The target was alkylmercury lyase.

Target sequence: MRIELLVVADCPHESVAAGVLTTALSDIGLGSLGFTVTVIESQHDAELRHFIGSPTICVDGADVFPQPERPAAIACRRYPGRTGAPALRELRQALKRAAALSTAQ

Starting nanobody, numbered sequentially: EVQLQESGGGLVQAGGSLRLSCAASGSTSSITAMGWYRQAPGKQREVVAVITPRGSAYYVDSVKGRFTISRDNAKNTVYLQMNSLKPEDTAVYYCNVLSLTDDYKEEWGKGTLVTVSS

This is the structural model for those sequences.
């Protein structure tokens, strides 16, 4: 199970997102997995990764909050109710779902 | 509001060690994550390490095995033990704390310079 934090260059929310992701993984018992921070620097890379904005959290290459209608873009991403990252409860649930799918595949 | 005081930076030769400290004061009860970020000249600020209250830690790949983040929850202080330092570790190191109240709030230290000479 591979976890990635995708951001744009100089993303003002990278630190919030890293802190929230670290906390969410710890809360669900996956704190030893870690994650990789990847900077998406071009529209081409955004398209290759289906990156719809910064920050995005991926498990095994898949956005844990998929919005397939949104185009790939070097852009900011907004999450309901929180500045700079998904709410902890929603992120914990999304990570649990992604982990379950990884095991079932 | 949280205030941050960093210390421990300086000049060290490659292969050497330094220990950074960052003490948080003020409204510290909502702090959830503490961490260290660094910015080298001409580069973007990057995450170095993040730690939760329970001690779960994240590290950027380039420092794994060399750096250790720890925290003293009673003192609201985060530490970064930096061993086997390399010239590419030269940067201003910033303490960061993340608090959760109604929304995410973060505070940054002013930074402490670490210079690693070859």
């Amino acid at each position: 199970m591979r976890i990635e934090l995708l951001v744009v260059a100089d993303c003002p929310h990278e630190s919030v997102a890293a802190g929230v992701l670290t906390t969410a993984l710890s809360d669900i018992g996956l704190g030893s997995l870690g994650f990789t921070v990847t900077v998406i620097e071009s529209q081409h890379d955004a398209e290759l990764r289906h990156f719809i904005g910064s920050p995005t959290i991926c498990v095994d290459g898949a956005d844990v909050f998929p919005q397939p209608e949104r185009p790939a873009a070097i852009a900011c991403r907004r999450y309901p109710g929180r500045t700079g990252a998904p709410a902890l409860r929603e992120l914990r649930q999304a990570l649990k779902r992604a982990a379950a799918l990884s095991t079932a595949q | 509001e949280v205030q941050l005081q960093e210390s421990g930076g300086g000049l060290v030769q490659a292969g050497g060690s330094l220990r950074l400290s960052c003490a948080a004061s003020g409204s510290t009860s909502s702090i959830t994550a503490m961490g260290w970020y660094r910015q080298a000249p001409g580069k973007q600020r990057e995450v170095v390490a993040v730690i939760t209250p329970r001690g779960s830690a994240y590290y950027v790949d380039s420092v794994k095995g060399r750096f250790t983040i720890s925290r003293d929850n009673a003192k609201n202080t985060v530490y970064l033990q930096m061993n086997s330092l390399k010239p590419e570790d030269t940067a201003v190191y910033y303490c960061n704390v993340l608090s959760l109240t109604d929304d995410y709030k973060e505070e940054w230290g002013k930074g402490t310079l670490v210079t690693v000479s070859s």

All structures and binding changes came from computed predictions rather than measurements.

## Design 1

The binder's CDR2 received two swaps: P to S at position 53, which had no steady contact, and Y to N at position 58, which lay against target F35. Predicted binding surpassed that of the starting nanobody, and this variant became the baseline. S53 still made no steady contact, whereas N58 stayed against target F35 and added a hydrogen bond to its backbone. That bond may have helped, but neither swap was isolated and contacts also shifted elsewhere.

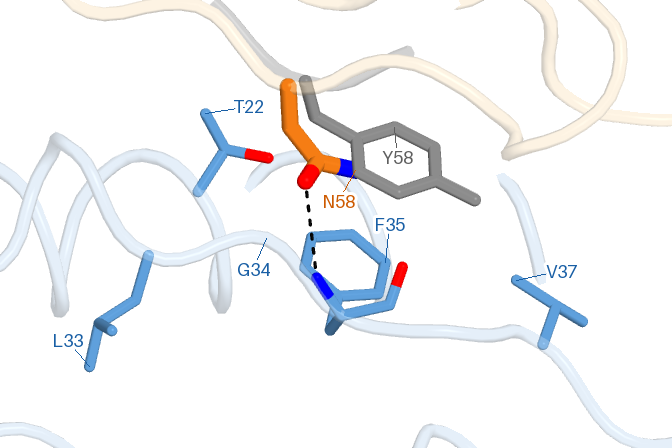
Y (gray) to N (orange) at position 58, with target T22, G34, F35 and V37 in blue. The close-ups each come from a single predicted structure, whose polar contacts are dashed; the discussion ignores those that don't recur across predictions.

## Design 2

The swaps were Y to W at position 59, L to P at 100 and E to Q at 106. Y59 had grazed target F35, L100 had contacted target V20 and T23, and E106 had hydrogen-bonded to target S15 and touched V16. Together, they were a large predicted setback. W59 and Q106 preserved the old contacts, but P100 met target L88 instead, and binder L98 lost target V16. Proline may have distorted CDR3.

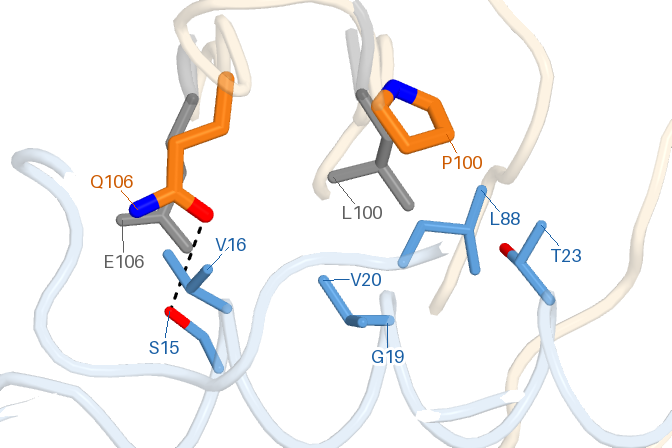
E to Q at position 106 and L to P at 100, with target S15, V16, V20 and L88.

## Design 3

This design combined T to S at position 52, N to K at 58 and L to T at 100. The old residues had touched target T22 and T23, F35, and V20 and T23, respectively. Predicted affinity fell sharply. No reliable complex emerged, so contacts could not explain the loss.

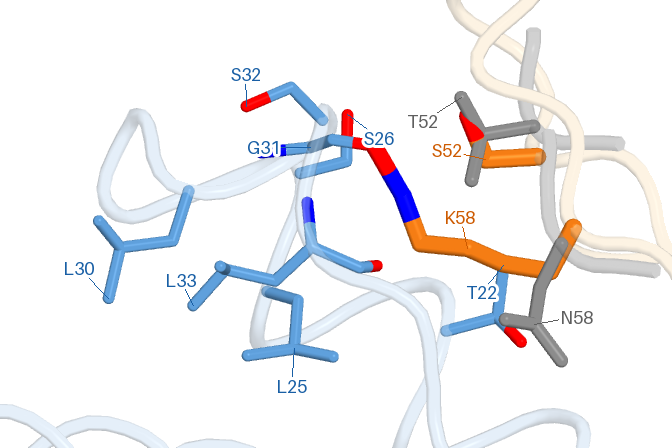
N to K at position 58 and T to S at 52, with target T22, S26 and G31.

## Design 4

The swaps were T to I at position 32, V to L at 50 and Y to D at 104. T32 had grazed target T23, and V50 had met target T22. Y104 had rested against target V16, V20 and R82 while hydrogen-bonding to the target backbone at P86 and L88. Modelled binding trailed the baseline by far, with no dependable placement. Aspartate probably could not replace tyrosine's ring and reach, although the other swaps may have contributed.

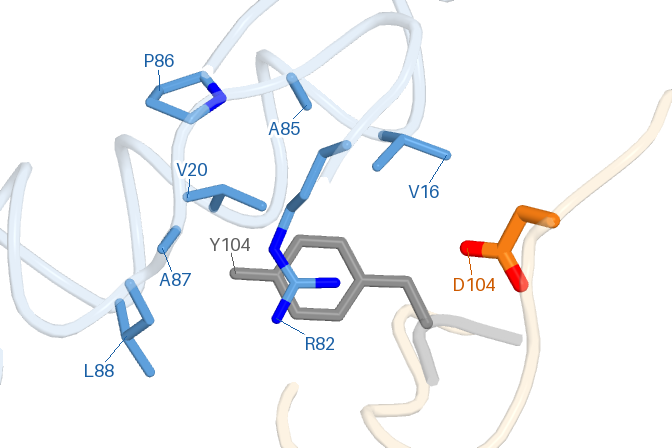
Y to D at position 104, overlaid on the baseline pose, with target V16, V20, P86 and L88.

## Design 5

D to W at position 102 accompanied E to M at 106. The backbone of D102 had hydrogen-bonded to target R82, and E106 to target S15. In this binder, the pair was a major setback for predicted binding and left the pose uncertain. Methionine would be a poor partner for the serine hydroxyl, and tryptophan's bulk may also have interfered.

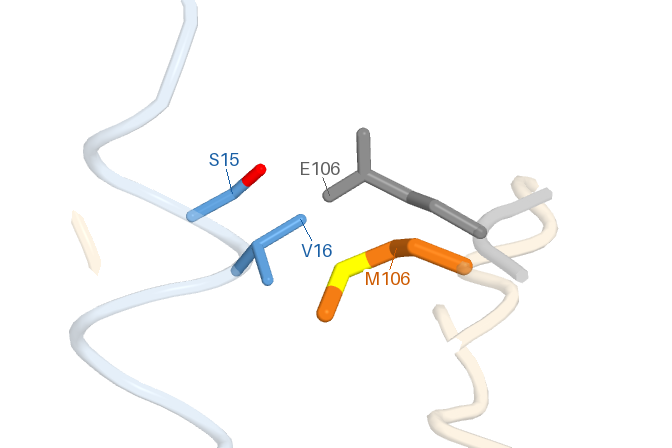
E to M at position 106, with target S15 and V16.

## Design 6

The swaps were R to I at position 54, which had formed a salt bridge with target D27, and L to G at 98, which had contacted target V16 and G19. Computed affinity dropped steeply, and no credible complex formed. Loss of the charge pair or a more flexible CDR3 could have been responsible.

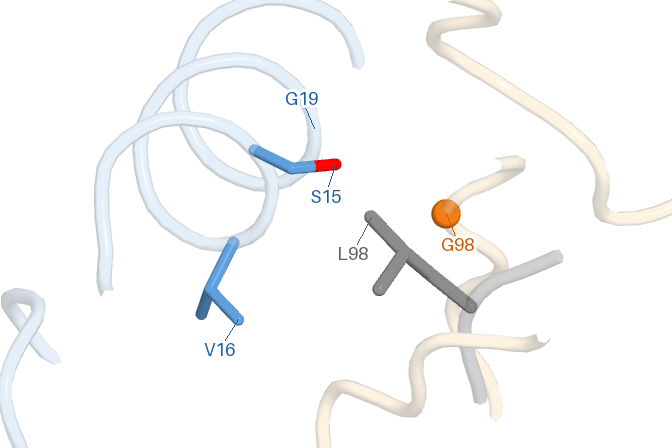
L to G at position 98, with target S15, V16 and G19.

## Design 7

Y to E at position 104 was paired with E to M at 106. Both old residues had touched target V16, with Y104 also bonding to target P86 and L88 and E106 to target S15. Predicted binding lagged far behind the baseline. The binder could not be placed reliably, perhaps because two neighbouring hydrogen-bonding anchors changed at once.

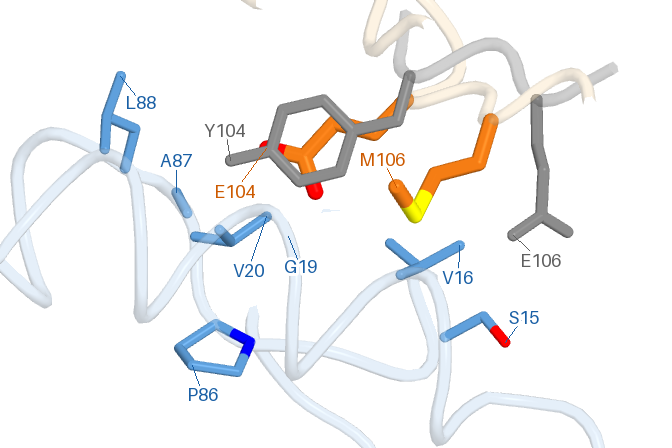
Y to E at position 104 and E to M at 106, with target S15, V16, P86 and L88.

## Design 8

The swaps were R to Y at position 54, the salt-bridge partner of target D27, and S to A at 56, a hydrogen-bond partner of target S26. They were a setback for predicted binding. Y54 only brushed target S26 and D27, while A56 lay against target G31. This polar end of the target helix appeared to prefer a positive charge and a hydroxyl.

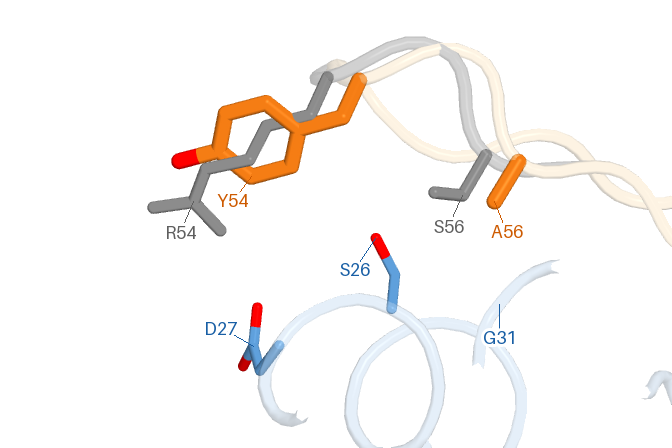
S to A at position 56 and R to Y at 54, with target S26, D27 and G31.

## Design 9

This design carried S to N at position 56, A to V at 57 and N to A at 96. S56 had bonded to target S26, while A57 and N96 had skimmed target G31 and S15, respectively. Expected affinity was sharply down, with no trustworthy pose. The larger residues may have crowded CDR2.

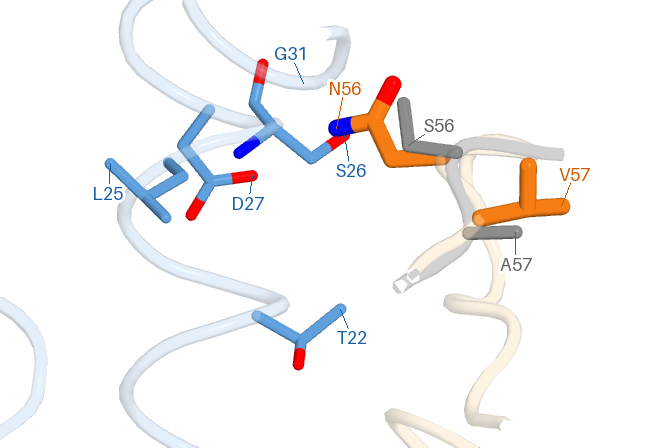
S to N at position 56 and A to V at 57, overlaid on the baseline pose, with target S26 and G31.

## Design 10

The swaps were T to I at position 32, Y to V at 104 and E to L at 106. T32 had grazed target T23, Y104 had bonded to target P86 and L88, and E106 to target S15. Modelled binding fell far short of the baseline, and the interface was unresolved. Hydrophobic side chains presumably could not stand in for those hydrogen bonds.

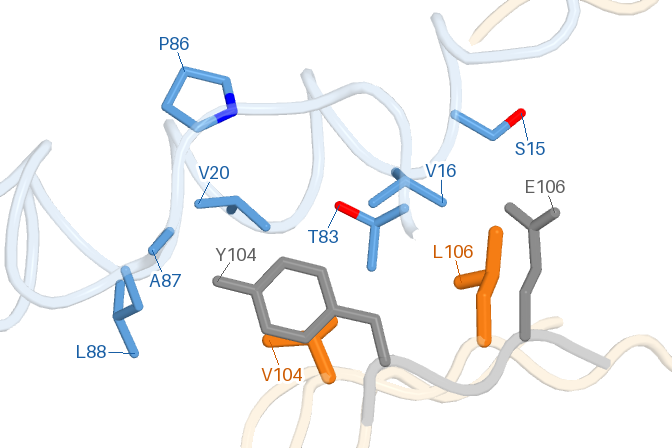
Y to V at position 104 and E to L at 106, with target S15, V16, P86 and L88.

## Design 11

The sole swap was L to W at position 100, where leucine had rested on target V20 and T23. Introduced alone, it was a severe setback for predicted binding. No reliable pose remained, suggesting that the indole was too bulky for this spot on the helix.

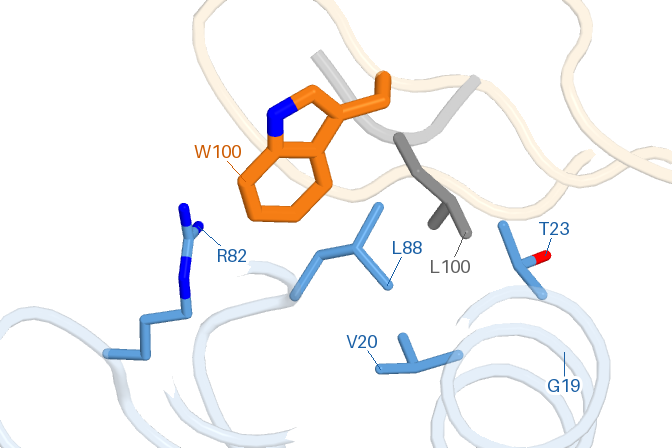
L to W at position 100, overlaid on the baseline pose, with target V20 and T23.

## Design 12

A to L at position 57 replaced a residue that had only brushed target G31. Predicted affinity declined steeply. L57 made the same marginal contact, so the contacts did not explain the result, although an effect on CDR2 shape was possible.

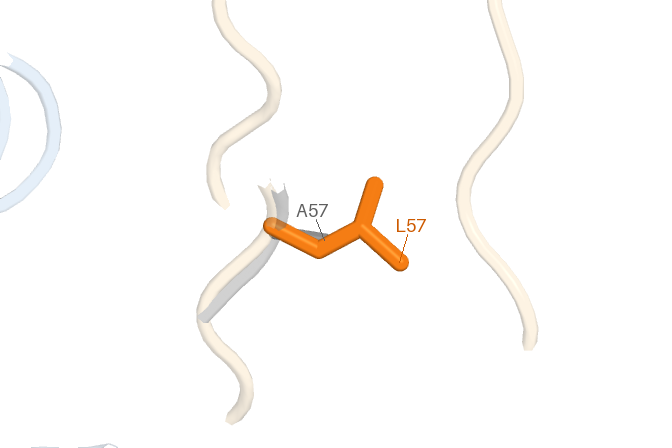
A to L at position 57, with no target residue close enough to draw.

## Design 13

T to S at position 52 was now made alone, where threonine had contacted target T22 and T23. Predicted binding exceeded that of the baseline, and the swap was carried forward. S52 hydrogen-bonded to target S26, and binder A33 regained a contact with target G19. Removing the methyl group probably let the hydroxyl settle into a better position. The loss in design 3 therefore likely involved its other swaps.

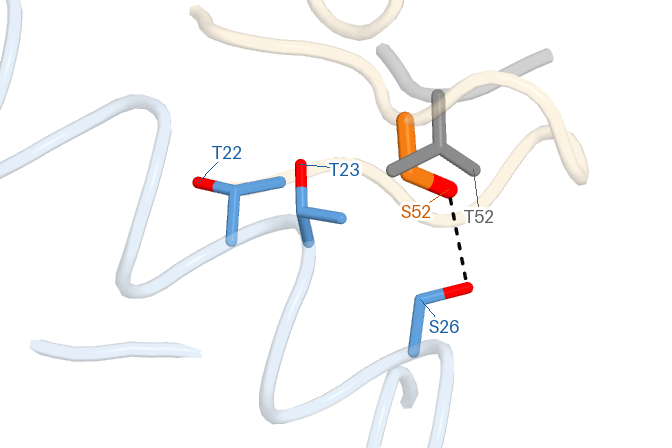
T to S at position 52, with target T22, T23 and S26.

## Design 14

The swaps were L to F at position 98, Y to M at 104 and E to D at 106. All three old residues had touched target V16, and the latter two had supplied hydrogen bonds. The combination was a large predicted setback, without a dependable complex. Added bulk, the missing tyrosine hydroxyl and a shorter acid were all plausible causes.

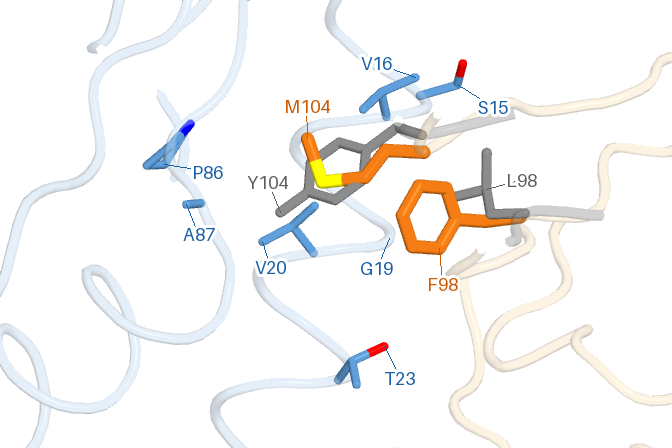
Y to M at position 104 and L to F at 98, with target V16, G19, V20 and P86.

## Design 15

N to Y at position 58 accompanied E to D at 106. N58 had engaged target G34 and F35, and E106 target S15 and V16. Computed affinity was far lower, and the placement was uncertain. Restoring tyrosine presumably sacrificed the backbone bond to target F35, while aspartate may have been too short to reach target S15.

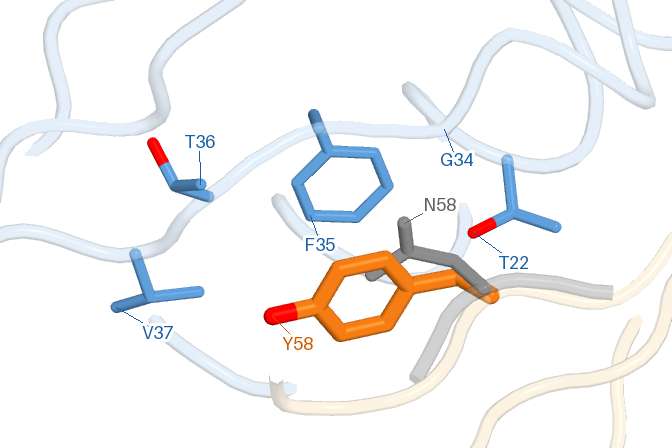
N to Y at position 58, with target G34, F35 and V37.

## Design 16

The swaps were L to V at position 100 and Y to D at 104. Both old residues had lain against target V20, with Y104 also bonding to target P86 and L88. Predicted binding was far below that of the baseline, with no convincing pose. The smaller side chains may have uncovered the hydrophobic patch and forfeited those bonds.

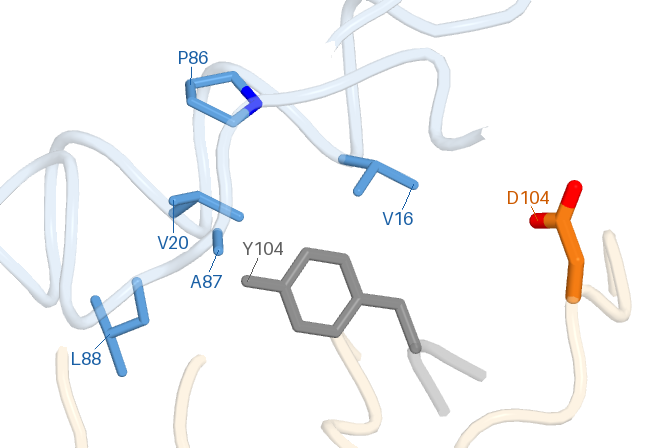
Y to D at position 104, overlaid on the baseline pose, with target V16, V20, P86 and L88.

## Design 17

This design combined T to D at position 32, L to V at 98 and D to N at 102. T32 had grazed target T23, L98 had contacted target V16 and G19, and D102 had no steady contact in this baseline. The swaps improved predicted binding, and all were kept. D32 lacked steady contact, V98 only brushed target S15 and V16, and the N102 backbone bonded to target R82. Binder S52 and Y104 gained contacts with target T22 and A85, respectively. The loops may have seated better, but no single swap could be credited.

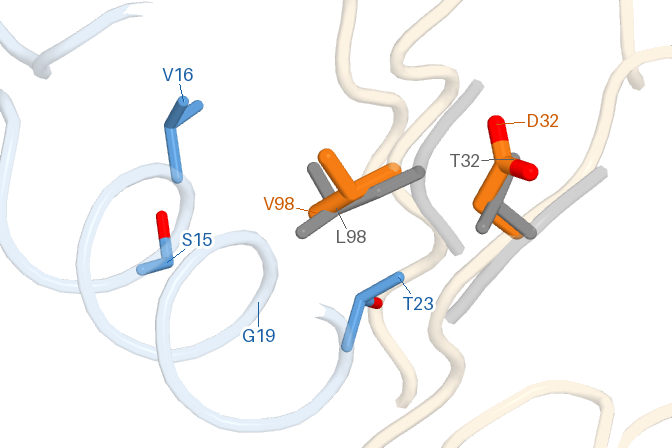
L to V at position 98 and T to D at 32, with target S15, V16, G19 and T23.

## Design 18

The swaps were A to T at position 33, Y to V at 104 and E to F at 106. A33 had touched target G19, Y104 had bonded to target P86 and L88, and E106 to target S15. Expected affinity fell sharply, and no reliable interface emerged. Lost hydrogen bonds again offered a likely reason, possibly compounded by crowding at position 33.

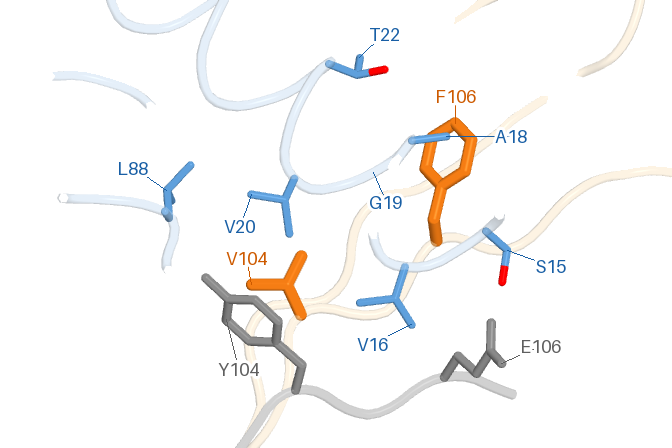
Y to V at position 104 and E to F at 106, with target S15, V16, V20 and L88.

## Final design and target preferences

Design 17 was the best overall, with a confidently modelled interface and far better predicted binding than the start. It also carried the swaps from designs 1 and 13.

Final sequence: EVQLQESGGGLVQAGGSLRLSCAASGSTSSIDAMGWYRQAPGKQREVVAVISSRGSANYVDSVKGRFTISRDNAKNTVYLQMNSLKPEDTAVYYCNVVSLTNDYKEEWGKGTLVTVSS

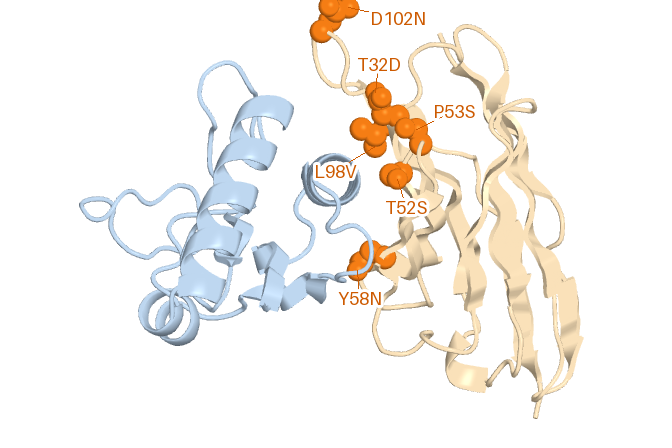
The final complex, with the target pale blue, the binder pale orange and side chains differing from the start as orange spheres.

The predictions favored a binder that covered the target helix from S15 to D27 and hydrogen-bonded to nearby backbone. In CDR3, this meant tyrosine at 104 spanning target V16, V20, P86 and L88, leucine at 100 against target V20 and T23, and glutamate at 106 reaching target S15. Every design altering these positions fared far worse, although 104 and 106 were never changed alone.

In CDR2, the predictions favored small hydroxyl residues at 52 and 56 for target S26, a positive charge at 54 for target D27, and an amide at 58 for the backbone of target F35. Framework residues Y37, Q44, V47 and W108 also made contacts but were never varied. The predictions argued against added bulk at 57 or 100 and, less directly, against trading hydrogen-bonding or charged partners for hydrophobic side chains.